# Shaping a Minibinder for an Acyl-CoA Dehydrogenase

The surface that this binder covers is made of short helices and the loops beside them. It is rich in alanine, with two methionines and a phenylalanine adding to its nonpolar character, and it carries several acidic side chains. It belongs to an acyl-CoA dehydrogenase from the Terrabacteria group, and the sequence used may be a single domain of that protein.

Target sequence: MTQNGELSFERDIKPLFRDKDREAMEGAFDLWDYADVTANADAILAAVAEGGMPCDGPWPAEQVELFQRWVSAGLPE

Starting minibinder, 87 residues: SIEKLRELVEELKRAIKNGDERAFKKTLVEILEEFKYVVENGNEEKLREGEEIIEELEALLDEVDPAVFDFAYLSIQMMKSWIKKRQ

Folding the sequences together gives this model.
Amino acid sequence: MTQNGELSFERDIKPLFRDKDREAMEGAFDLWDYADVTANADAILAAVAEGGMPCDGPWPAEQVELFQRWVSAGLPE
Amino acid sequence: SIEKLRELVEELKRAIKNGDERAFKKTLVEILEEFKYVVENGNEEKLREGEEIIEELEALLDEVDPAVFDFAYLSIQMMKSWIKKRQ
Repeated sequence: MTQNGELSFERDIKPLFRDKDREAMEGAFDLWDYADVTANADAILAAVAEGGMPCDGPWPAEQVELFQRWVSAGLPE
Repeated sequence: SIEKLRELVEELKRAIKNGDERAFKKTLVEILEEFKYVVENGNEEKLREGEEIIEELEALLDEVDPAVFDFAYLSIQMMKSWIKKRQ
């Protein structure tokens, strides 16, 4: 659960991306970088919500909902 | 241009066949850059051709190594998002 009901990229979103997720994008953008994730937030949400990414197992519904709430909250840092 | 995108897709297919993950990533970045240019500057016919390229890339996903699959999948979602925003 979130600590105080406020969402944060550093606290709540960045930990959703594993080392291997970050490594897969190396050379294009950094899933641990706020600017890169916010620039592509719609595409990331679509990918994880469809369940096609990650290929080793889709995110649980609760994790997708957390990302969605972060996007809806205006991508708070 | 669409012509450049077609050339890059053929290069991507070669990277898949060769198992060359570094070439795959480099080529896919180039595809993303050129696709964005086409979407920003293209007419309706160019955008339709871009959609055909997306379909071709989707068909390649079955052949993509797991190590770079998520990058390929996300890249396709990015291209779809760019076309949608052009509306």

The binder's fourth helix supplies most of the interface, through Phe69, Asp70, Phe71, Tyr73, Leu74, Gln77 and Met78, while its second helix adds Lys25 and Val29. Each candidate makes replacements in the running best, which at first is the starting design. All structures and outcomes here are computed predictions, unchecked by experiment.

## 1. K4E and V29T

The variant carrying K4E and V29T is predicted to bind about as tightly as the running best. Binder position 4, in the first helix, has no lasting contact with the target in either form. Val29 rests on the target's Ala28, whereas threonine only grazes Gly27 and Ala28, so this small contact seems to matter little. Neither replacement is kept.

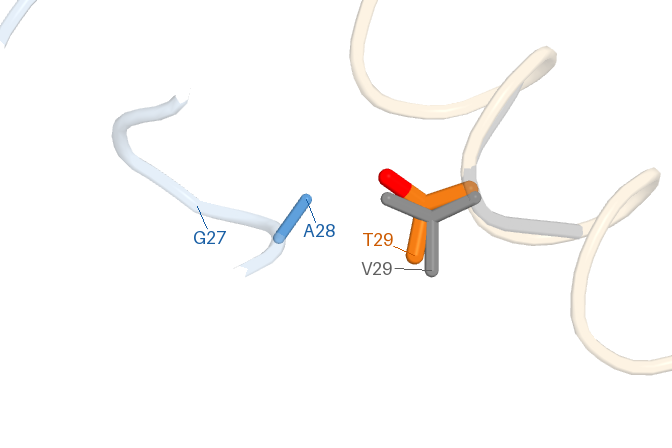
V29T beside target Gly27 and Ala28, with the old side chain in gray, the new one in orange and the target's residues in blue. Throughout, dashed lines are the polar contacts of just the one model drawn; the text follows the consensus of the predictions, so the two can differ.

## 2. L74F and Q77D

Grafting L74F and Q77D onto the running best greatly loosens its predicted grip. Leu74 ordinarily sits among the target's Met25, Phe29, Ala43 and Ile44, and Gln77 lies against Ala43 and Ala47. The variant cannot be placed reliably on the target, so its contacts are unknown. Phenylalanine may be too bulky, or aspartate may be unwelcome on a nonpolar patch with acidic neighbors. Both are dropped.

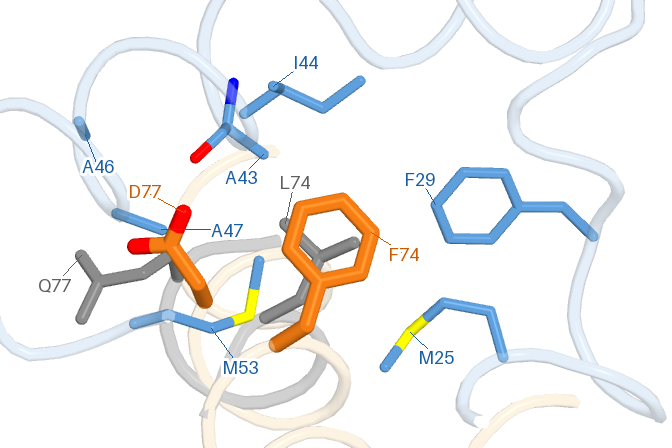
L74F and Q77D with target Met25, Phe29, Ala43, Ile44 and Ala47.

## 3. Y73F

Predicted affinity with Y73F is compromised. The new ring still lies against the target's Ala47, Gly52 and Met53, but without a hydroxyl it loses the hydrogen bond to Glu50. That loss is the likely cause, and new contacts from the binder's Leu74 and Met78 do not make up for it. Tyrosine stays.

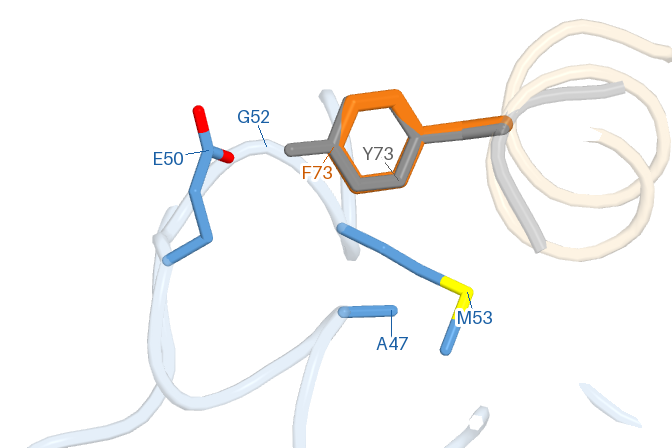
Y73F with target Ala47, Glu50, Gly52 and Met53.

## 4. L74V and K85L

The prediction places L74V with K85L below the running best. Valine keeps the target's Met25 and Phe29 and picks up Met53, but no longer reaches Ala43 or Ile44. Nearby contacts shift too, with the binder's Met78 leaving the target's Asn40. Binder position 85 gives up only a glancing touch on the target's Asp42. An underfilled site at 74 is plausible, though the two effects are not separated, and the pair is discarded.

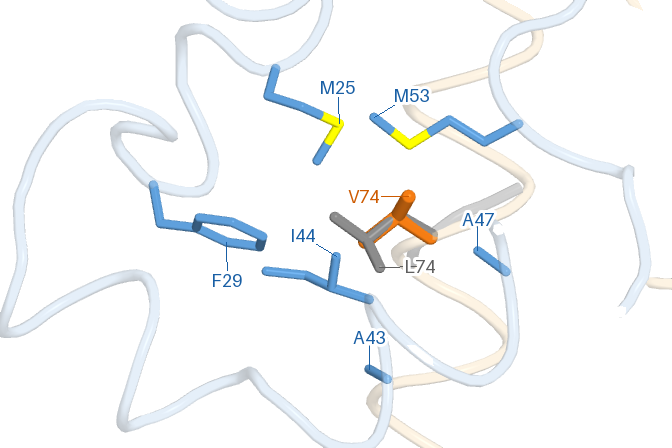
L74V with target Met25, Phe29, Ala43, Ile44 and Met53.

## 5. D70Y

The D70Y variant is predicted to bind far less tightly than the running best. Although the binder's Asp70 lies near a like charge, the target's Asp21, it fits against Met53 and Pro54 and hydrogen-bonds to the backbone of Cys55. Tyrosine yields no trustworthy bound arrangement. Its large ring probably cannot reproduce this close fit to the target loop, and aspartate remains.

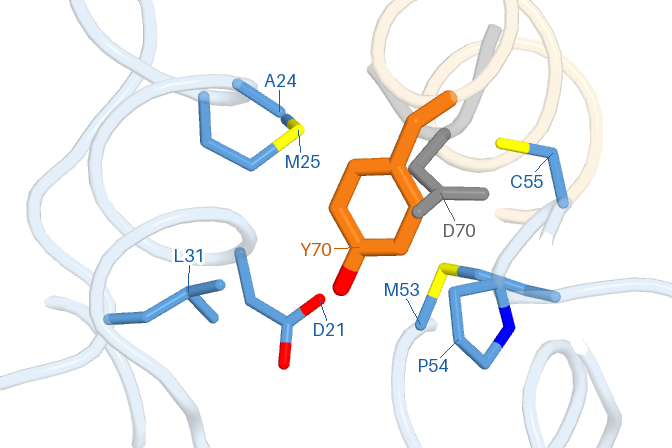
D70Y with target residues including Asp21, Met53, Pro54 and Cys55.

## 6. V29Q

Introducing V29Q leaves the modelled grip essentially unchanged. Glutamine leans on the target's Ala28 just as valine does, which again suggests that this position tolerates polar side chains. The running best keeps valine.

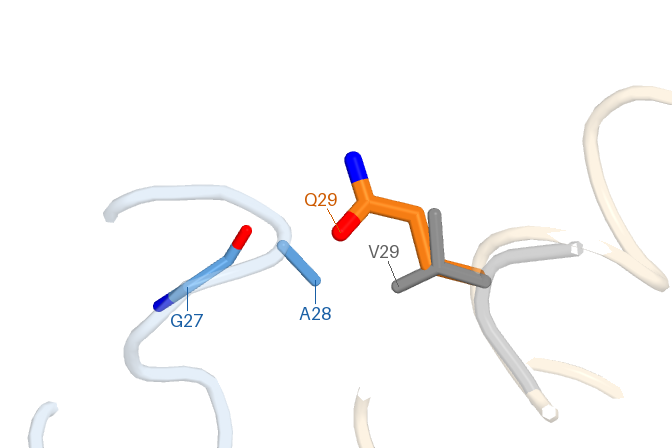
V29Q beside target Gly27 and Ala28.

## 7. D65S and Q77H

Predicted affinity with D65S and Q77H is improved. His77 retains glutamine's contacts with the target's Ala43 and Ala47, extends to Ala46 and forms a hydrogen bond with Glu50. The binder's Tyr73 also gains a hydrogen bond to the backbone of target Gly52. A flat ring with polar nitrogens seems well suited to alanines bordered by an acid. Binder position 65, in a loop, makes no persistent contact before or after, though a contribution from it cannot be excluded. Both replacements enter the running best.

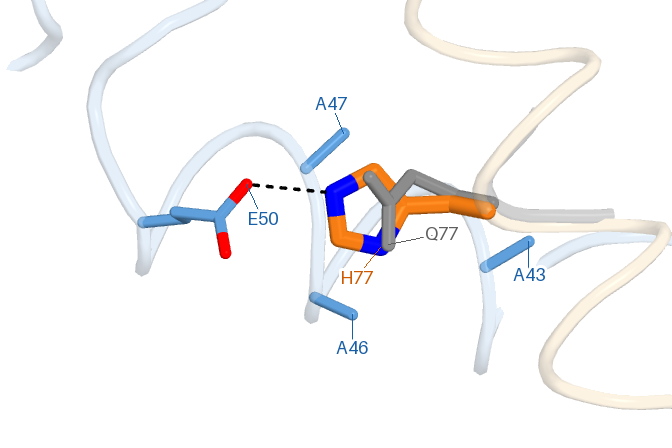
Q77H with target Ala43, Ala46, Ala47 and Glu50.

## 8. D70N and Y73F

Computation puts D70N with Y73F far below the running best. Asn70 preserves the contacts with the target's Met53, Pro54 and Cys55 while removing the like charge near Asp21, which looks harmless. Phe73, however, forfeits the hydrogen bonds to target Glu50 and Gly52. This may explain part of the fall, but asparagine could carry a cost that the contacts do not show. Neither is adopted.

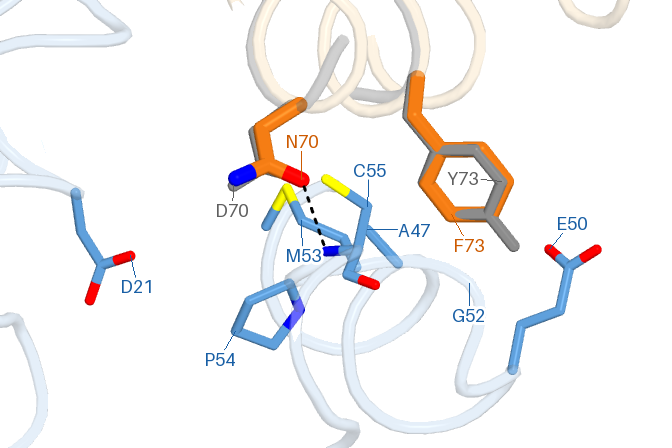
D70N and Y73F with target residues including Asp21, Glu50, Gly52 and Cys55.

## 9. F71I

The complex with the F71I variant is predicted to be tighter than that of the running best. Phe71 at this stage touches the target's Met25, Ala28 and Phe29, whereas isoleucine touches Met25 alone. The contacts do not explain the gain, although a compact aliphatic group may settle more easily against the methionine. Ile71 is carried forward.

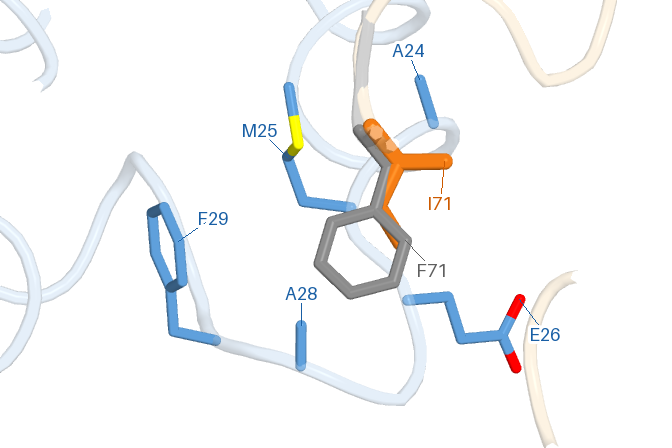
F71I with target residues including Met25, Ala28 and Phe29.

## 10. F69H and I71H

Grafting F69H and I71H onto the running best loosens its predicted grip. His69 keeps phenylalanine's contact with the target's Cys55, and His71 touches Ala28 as well as Met25. Both replacements put polar rings against largely nonpolar partners, so either could be responsible. The pair is set aside.

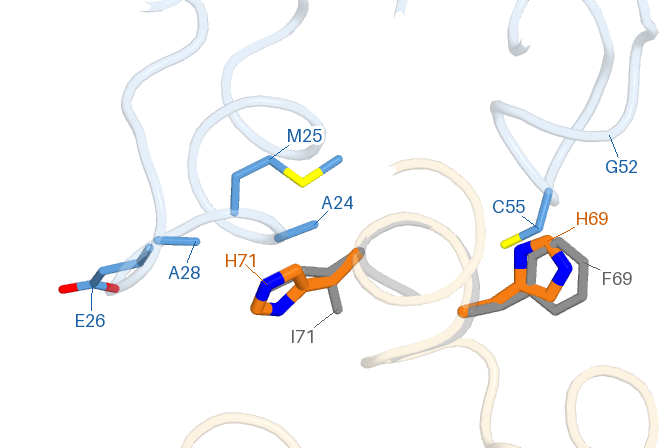
F69H and I71H with target residues including Met25, Ala28 and Cys55.

## 11. I71H and Y73F

Expected affinity with I71H and Y73F is severely compromised. His71 again meets the target's Met25 and Ala28, while Phe73 lies against Glu50 and Gly52 without hydrogen-bonding to them. The pair adds polarity at a greasy site and removes it where it has partners, and these costs may accumulate. The running best stands.

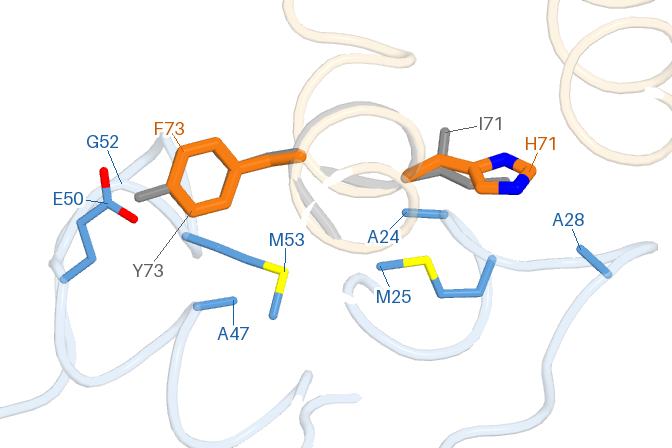
I71H and Y73F with target residues including Met25, Ala28, Glu50 and Gly52.

## 12. Y73F and S81V

The prediction places Y73F with S81V about level with the running best. The hydroxyl's hydrogen bonds disappear as before. Farther along the fourth helix, Ser81 only brushes the target's Asp42, whereas valine sits against both Asp42 and Ala43. This added packing may offset the loss at 73, but S81V is not tested alone. Neither is retained.

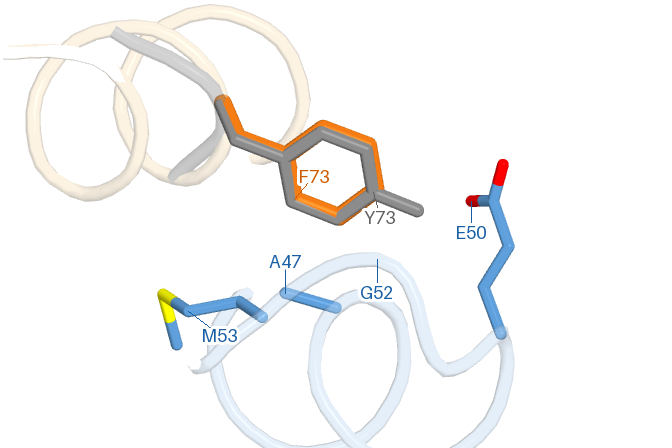
Y73F with target Ala47, Glu50, Gly52 and Met53.

## 13. E33K

The E33K variant is expected to bind about as tightly as the running best. Neither side chain at this position on the binder's second helix engages the target consistently, which probably explains why reversing the charge achieves so little against an acidic partner. Glu33 stays.

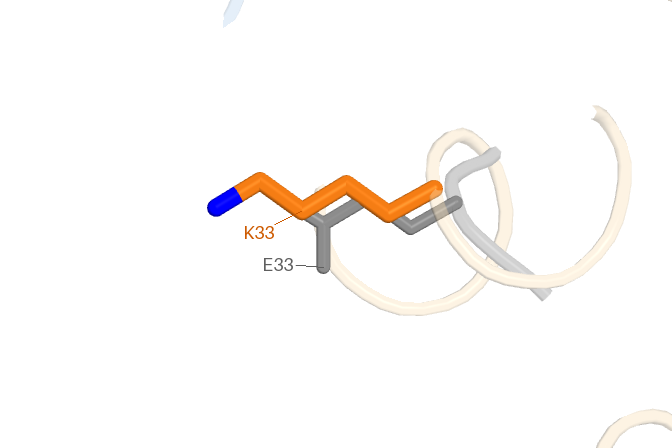
E33K, with no target residue close enough to be drawn.

## 14. K85R

Adding K85R leaves the predicted grip about the same. Near the end of the fourth helix, arginine turns lysine's faint contact with the target's Asp42 into a salt bridge. Such pairs at the edge of an interface often yield little because water competes for both charges, and that may apply here. Lysine is kept.

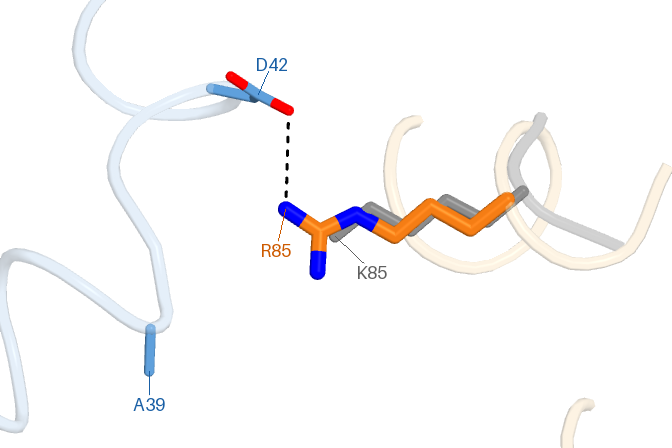
K85R with target Ala39 and Asp42.

## 15. I71H and K85R

Computed affinity with I71H and K85R is reduced. Arg85 again pairs with the target's Asp42, and His71 touches Met25 and Ala28. Since K85R alone is roughly neutral, suspicion falls on the histidine. Both are dropped.

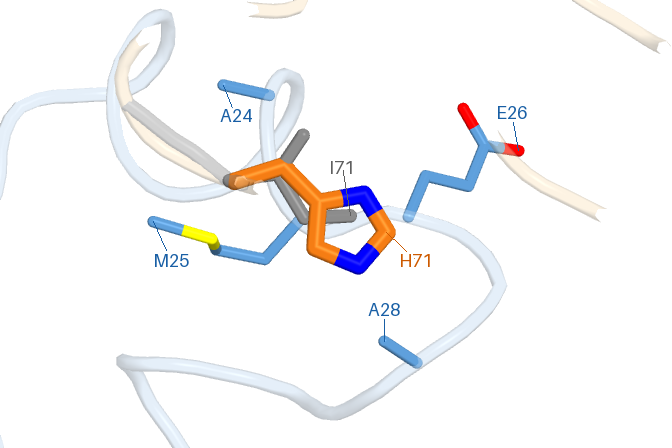
I71H with target Ala24, Met25, Glu26 and Ala28.

## 16. I71H

Modelling places I71H alone below the running best. Histidine keeps isoleucine's contact with the target's Met25 and adds Ala28, so lost contact is not the cause. Both rings tried here, phenylalanine and histidine, reach Ala28 and fare worse than isoleucine, suggesting that shape matters and polarity is at most part of the explanation. Ile71 remains.

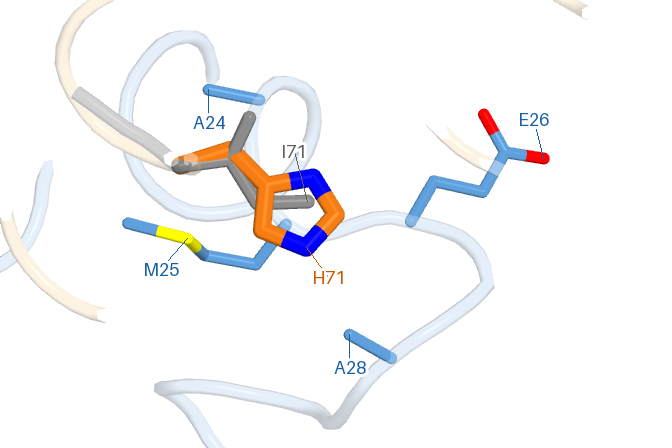
I71H beside target Ala24, Met25, Glu26 and Ala28.

## 17. K25Y and Y73F

The variant with K25Y and Y73F is predicted to bind much less tightly than the running best. Tyr25 preserves the hydrogen bond that Lys25 now makes to the backbone of target Ala24, and adds packing against Ala24 and Glu26. Meanwhile Phe73 lacks the bonds to target Glu50 and Gly52, and the binder's Met78 loses touch with target Phe29. These losses may outweigh the new packing, though each replacement's share is unknown. Neither is kept.

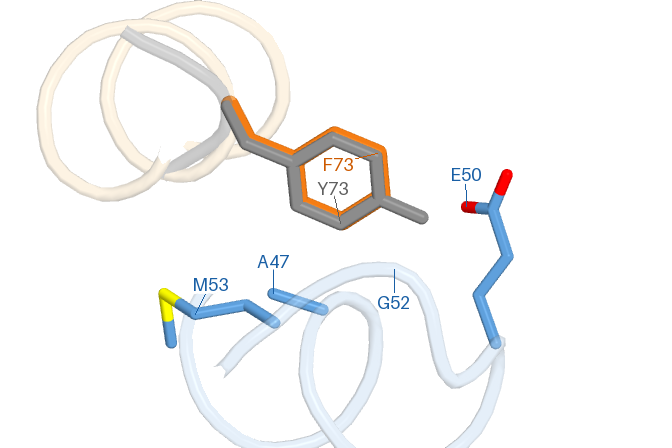
Y73F with target Ala47, Glu50, Gly52 and Met53.

## 18. E30A

Grafting E30A onto the running best leaves its modelled grip much as it was. This second-helix position has no stable target contact as glutamate or alanine, so trimming it apparently costs the interface little. The replacement is not adopted.

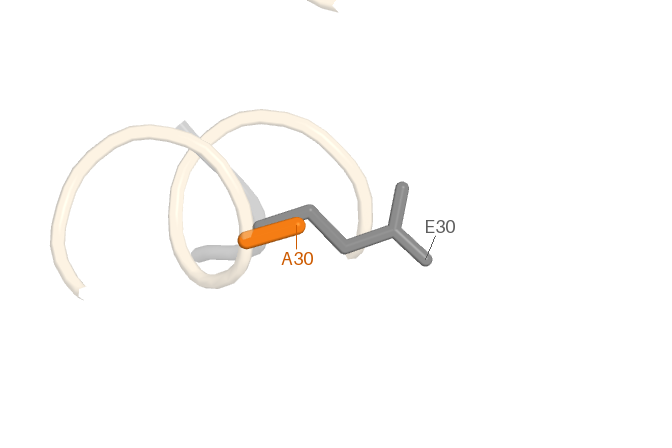
E30A, with no target residue near enough to be drawn.

## The resulting design and what the target favors

The best design overall is candidate 9, which carries D65S, F71I and Q77H. It is predicted to bind better than the starting design, and its interface is modelled with confidence.

Final sequence: SIEKLRELVEELKRAIKNGDERAFKKTLVEILEEFKYVVENGNEEKLREGEEIIEELEALLDEVSPAVFDIAYLSIHMMKSWIKKRQ

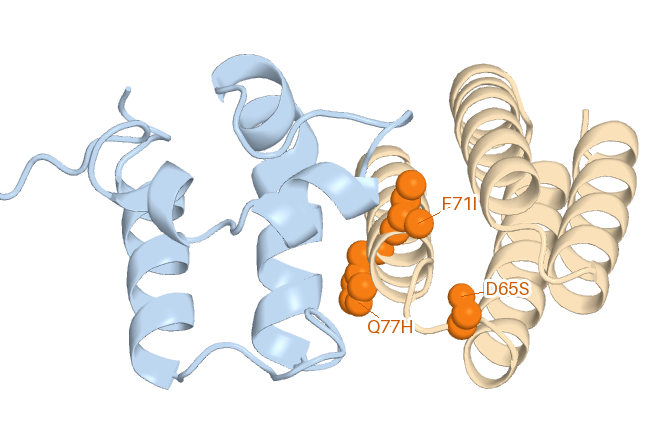
The whole final complex, with the target in pale blue, the binder in pale orange and the side chains that differ from the start as orange spheres.

The predictions favor an interface carried by the binder's fourth helix, with well-fitted nonpolar side chains at its center. Isoleucine at 71 suits the target's Met25, and leucine at 74 spans the target's Met25, Phe29, Ala43, Ile44 and Met53. The binder's Phe69 and Met78 extend this packing on either side.

Around that center, the favored side chains both pack and form hydrogen bonds. The binder's small Asp70 engages the backbone of target Cys55, Tyr73 uses its hydroxyl to reach target Glu50 and Gly52, and His77, introduced together with Ser65, covers the target's alanines while also bonding to Glu50.

The predictions argue against a bulky ring at 70, either ring tried at 71, and removal of the hydroxyl at 73, which is tolerated only alongside Val81. Phenylalanine or valine at 74 and aspartate at 77 also look unfavorable, though that evidence comes from paired replacements. The changes tried at binder positions 4, 29, 30 and 33, and even a new salt bridge from 85, leave predicted affinity about where it was.